Biochemist: The target is a DUF38 domain-containing protein from Caenorhabditis remanei: MRLFGLNSLLPDLNHQIHVKKLFVHAESPESLQKNLLSILPCLKPKELGNIGVFVEDLDDREPEEALKTVRKIANLEQWKQAEELTTQDCFDDFPSEFLMHFKRFVILASGLREDFLINLRDFFSTSTNFESCTIDSYDLADCTEHLESFCEEVESGDPSIFLFHFKISDNSRKFFEFKIDYNEYVMVIEKKNF

The starting nanobody, numbered sequentially along its chain, is: DVQLVESGGGLVQAGGSLRVSCAASGRTDDLKTSGWFRQAPGKEREFVAAILLDFGYPYYADSVKGRFTISRDSAKNTVYLQMNSLKPEDTAVYYCAASERYFKYGWYLESRYRYWGQGTQVTVSS

Structural biologist: All structures and binding outcomes here are computed predictions; none has been measured.

Biochemist: How would F55Y, in the nanobody's CDR2, change the interaction with the target?

Structural biologist: It is predicted to weaken it. Neither the start nor this mutant docks convincingly, so contacts cannot explain the added hydroxyl's cost. We keep F55.

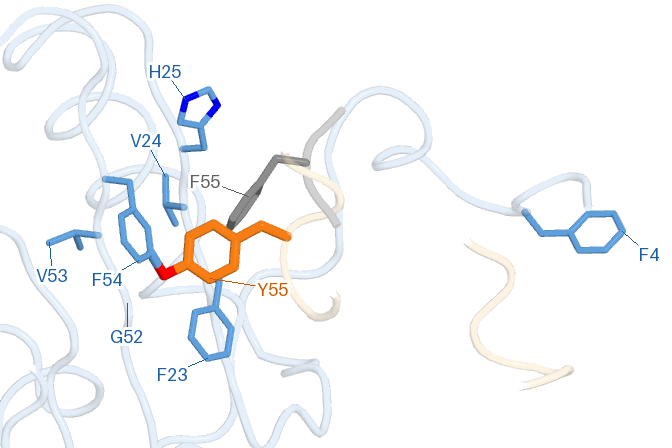
F55Y near target F23, H25 and F54, with the old side chain gray, the new one orange and target residues blue. Here and below, any dashes link polar atoms that lie close in one sampled model; the text counts only contacts that most of the models share.

Biochemist: Could L52M/G106L weaken the interaction?

Structural biologist: Unlikely; it should strengthen it greatly, and it becomes the working design. A credible pose appears, with M52 in CDR2 against target F54 and L106 in CDR3 against target Y138 and Y185. Both put hydrophobic side chains on aromatic rings, but either change could be responsible.

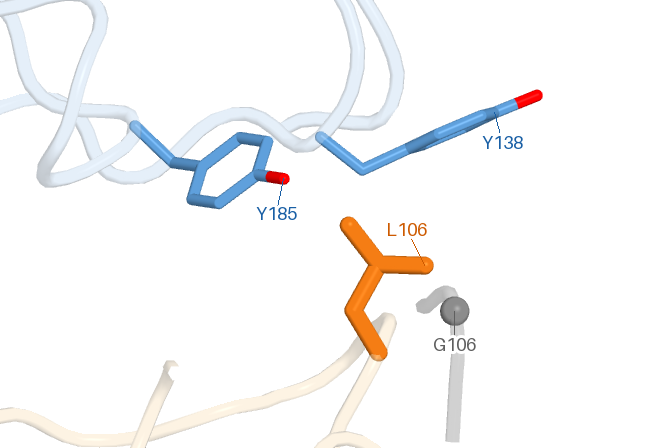
G106L with target Y138 and Y185.

Biochemist: Should K104G/Y105F/L106G, in CDR3, be avoided?

Structural biologist: Not necessarily; it is predicted to be about neutral, and the working design stands. Gone are K104's packing on target F54 and L108, and L106's on the tyrosines. F105 still meets target Y138, trading A109 and S110 for S137. New backbone hydrogen bonds from G104 and F105 to target D136 may compensate.

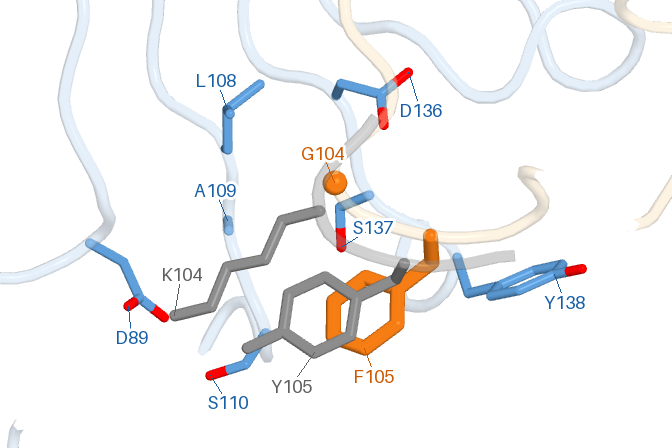
Y105F and K104G with target L108, D136, S137 and Y138.

Biochemist: What would Y57W/R101W do?

Structural biologist: Predicted binding falls sharply, with no reliable pose, so we discard it. Y57 in CDR2 lies against target H25, F54 and E56, hydrogen-bonding to the last. R101 in CDR3 forms salt bridges with target D136 and E184. Tryptophan lacks the first residue's hydroxyl and the second's charge, though we cannot apportion the damage.

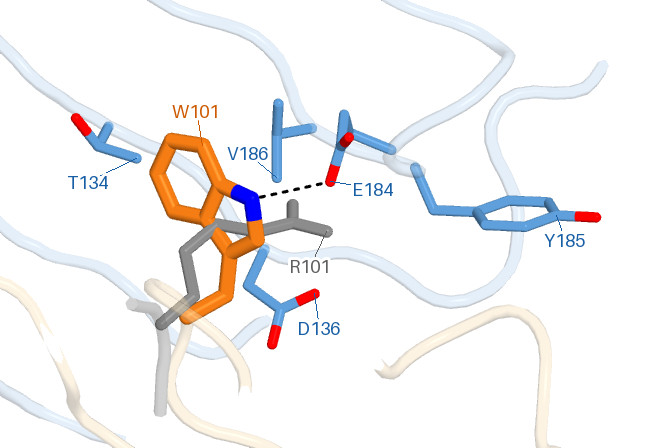
R101W with target D136, E184 and V186.

Biochemist: Could Y102D/Y105M, in CDR3, weaken binding?

Structural biologist: Yes, it likely weakens it severely, and we leave it behind. Y102 rests on target F23, T86 and L108, and Y105 on target A109, S110 and Y138. Without these rings, docking becomes uncertain. Aspartate seems ill suited to the largely nonpolar first patch, but is not tested alone.

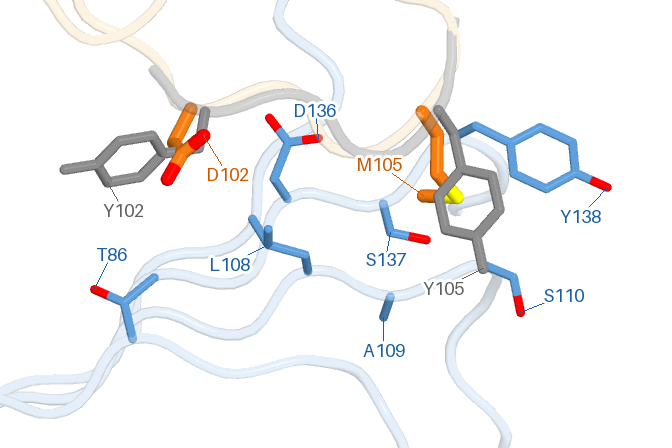
Y105M and Y102D, laid onto the earlier pose, with target T86, L108, S110 and Y138.

Biochemist: Should we avoid L109I, in CDR3?

Structural biologist: Yes, predicted binding drops, so L109 stays. Either isomer only grazes target Y185, and the nanobody's Y102 even gains contact with target V106. The contacts don't explain this loss.

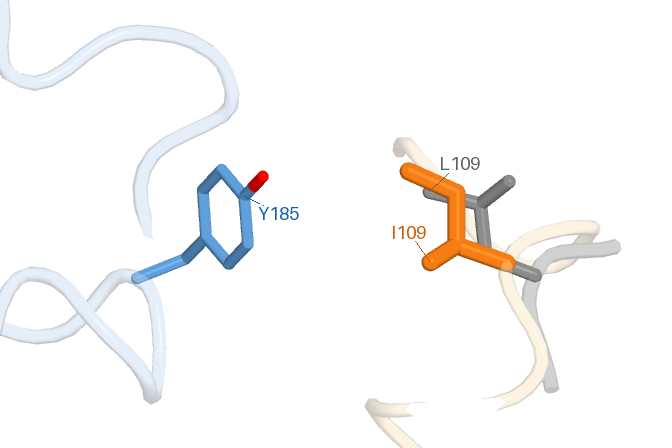
L109I with target Y185.

Biochemist: How would S34T/S99A/L109N affect the interaction?

Structural biologist: It should strengthen it, and all three changes carry forward. Positions 34 in CDR1 and 99 in CDR3 make no lasting target contact before or after, and N109 merely brushes target Y185, as leucine does. An effect on loop shape is possible, but the contacts offer no explanation.

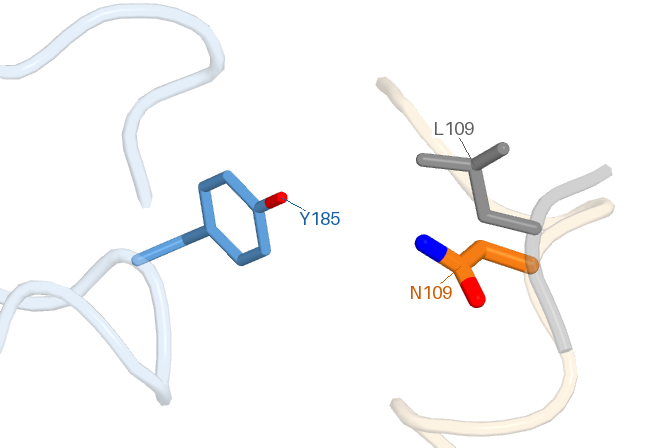
L109N with target Y185.

Biochemist: Could Y102F weaken it?

Structural biologist: Unlikely; modelled binding improves, and F102 joins the working design. The ring sits on the same target residues, F23, T86 and L108. Only the hydroxyl goes, suggesting that this patch prefers a ring with no polar group to bury.

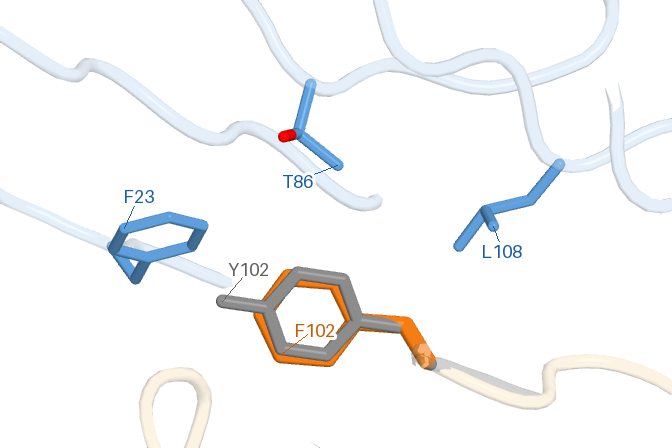
Y102F with target F23, T86 and L108.

Biochemist: Is Y57R one to avoid?

Structural biologist: Yes, predicted binding drops steeply, so we retain Y57. Tyrosine packs against target H25, F54 and E56, whereas the mutant has no dependable pose. Arginine could in principle pair with that glutamate, but a flexible, charged chain apparently cannot replace the flat ring.

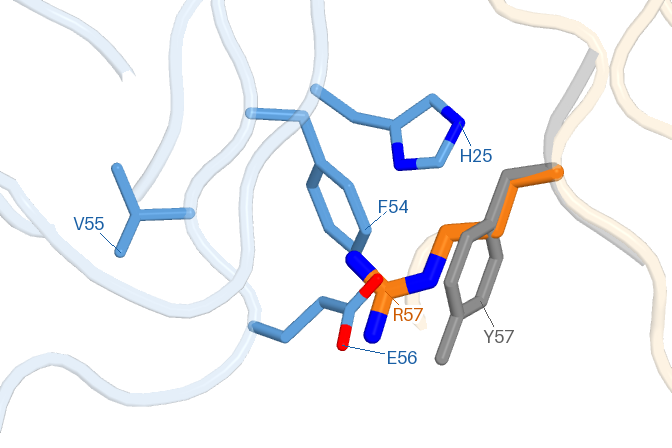
Y57R, laid onto the earlier pose, with target H25, F54 and E56.

Biochemist: How would G56L/Y105E/L106G change things?

Structural biologist: It is predicted to strengthen binding and becomes the working design. Position 56 in CDR2 only skims target H25 either way. E105 gives up target A109 but still packs on S110 and Y138, adding a hydrogen bond to S110. Restoring G106 sacrifices most of leucine's contact with the target tyrosines.

Elsewhere, the nanobody's F55 stops packing on target H25. Its K104 leaves target F54 and gains a salt bridge to D89 and a hydrogen bond to S110, while its N109 hydrogen-bonds to target Y138. This polar network may outweigh the lost packing, though no single change can take credit.

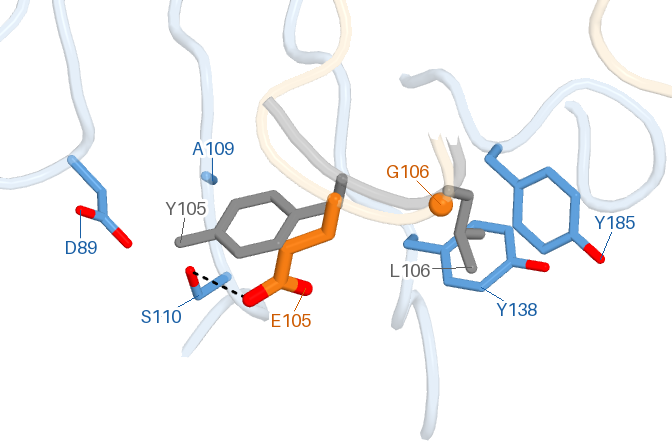
Y105E and L106G with target D89, S110, Y138 and Y185.

Biochemist: Could F55L/Y57H/R112W weaken the interaction?

Structural biologist: Yes, probably drastically, and we drop it. F55 covers target F23, V24, G52, V53, F54 and T86, with Y57 alongside. R112 in CDR3 pairs with target D136 and lies against Y138 and Y185. The mutant no longer docks reliably, perhaps because two side chains shrink and a charge disappears together.

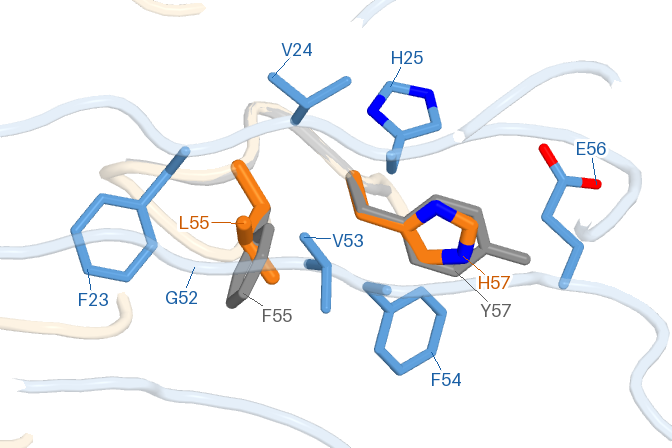
F55L and Y57H, laid onto the earlier pose, with target F23, H25, F54 and E56.

Biochemist: Should F102W be avoided?

Structural biologist: Yes, computed binding declines, so F102 stays. Tryptophan keeps target F23, T86 and L108 and reaches V106. However, the nanobody's D54 loses its packing and salt bridge with target K21, and its E105 comes off target Y138. The larger ring may push the loops out of place.

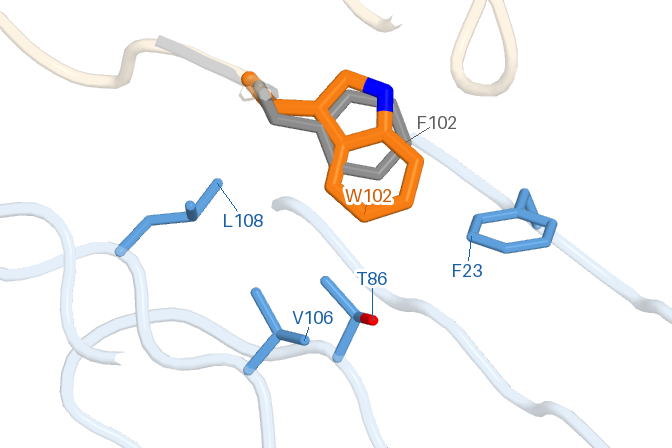
F102W with target F23, T86, V106 and L108.

Biochemist: What would D54S/G106S/R112H do to binding?

Structural biologist: It should weaken it greatly, so none carries forward. No trustworthy pose remains. G106 only grazes target Y138, but D54 in CDR2 and R112 form salt bridges with target K21 and D136, respectively. Serine and mostly neutral histidine cannot readily replace those charges, a plausible but unisolated cause.

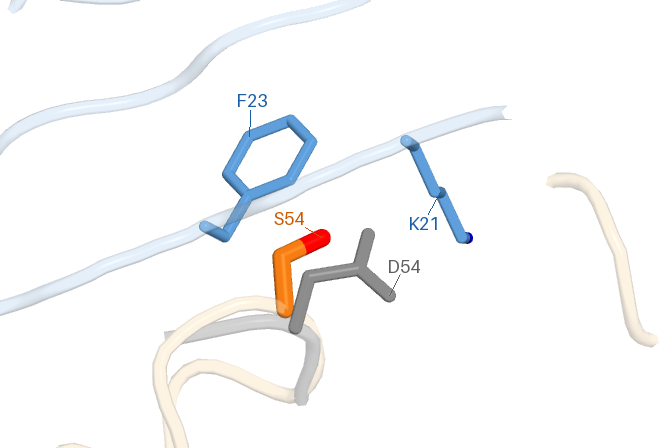
D54S, laid onto the earlier pose, with target K21 and F23.

Biochemist: Might Y57I/R101Y/G106R weaken it?

Structural biologist: Yes, the predicted loss is large, and the working design stands. Docking is again unreliable. The mutant removes Y57's ring from target H25 and F54, removes R101's charge from target D136 and E184, and adds bulk near target Y138. Any of these could contribute.

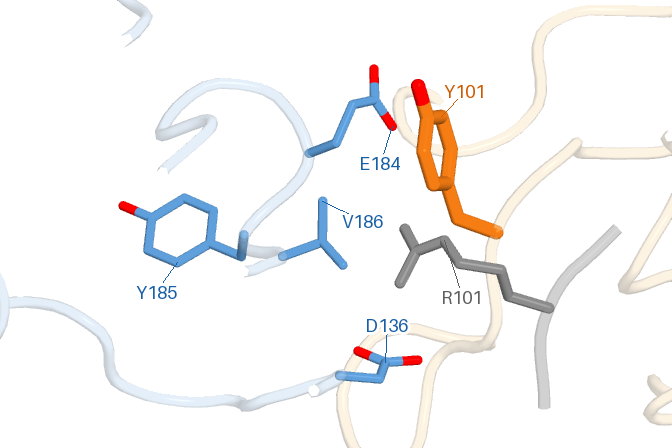
R101Y with target D136, E184, Y185 and V186.

Biochemist: Should we avoid F102V?

Structural biologist: Yes, predicted binding falls heavily, so we keep F102. Valine holds target L108 but loses F23 and T86. The nanobody's D54 leaves target K21 for F4 and G5, and its L56 also meets target F4. Valine seems too short to span the patch, letting the pose shift.

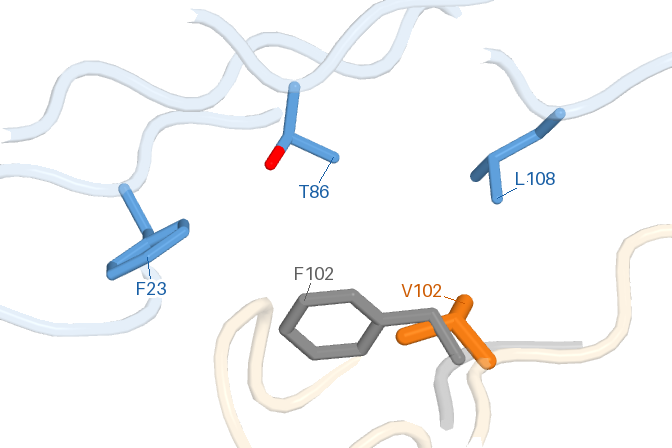
F102V with target F23, T86 and L108.

Biochemist: Which design is best overall?

Structural biologist: The one carrying S34T/L52M/G56L/S99A/Y102F/Y105E/L109N, with a confidently modelled interface and far better predicted binding than the start: DVQLVESGGGLVQAGGSLRVSCAASGRTDDLKTTGWFRQAPGKEREFVAAIMLDFLYPYYADSVKGRFTISRDSAKNTVYLQMNSLKPEDTAVYYCAAAERFFKEGWYNESRYRYWGQGTQVTVSS

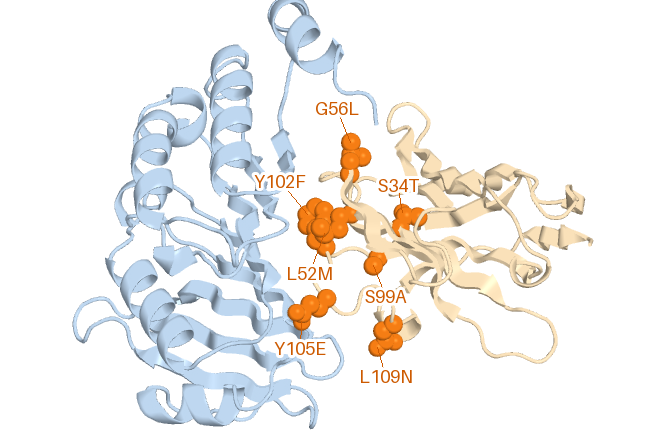
The final complex, with the target pale blue, the nanobody pale orange and side chains differing from the start as orange spheres.

Biochemist: So what does this target want from a binder?

Structural biologist: The predictions favor hydrophobic cover for the target strands around F23, F54 and L108, supplied by the nanobody's M52, F55, Y57 and F102. At 102, phenylalanine beats tyrosine, tryptophan and valine. Every mutant replacing F55 or Y57 fares worse.

They also favor complementary charges around that core: nanobody D54 against target K21, R101 against D136 and E184, R112 against D136, and K104 against D89. The nanobody's E105 and N109 add hydrogen bonds to target S110 and Y138, and glycine suffices at 106. Evidence for these positions comes from contacts and combined changes, so it is less certain.

The predictions argue against resizing the ring at 102, putting arginine at 57, or removing the charges at 54, 101 and 112. Extra bulk deserves caution too, since a new local contact can cost a salt bridge elsewhere.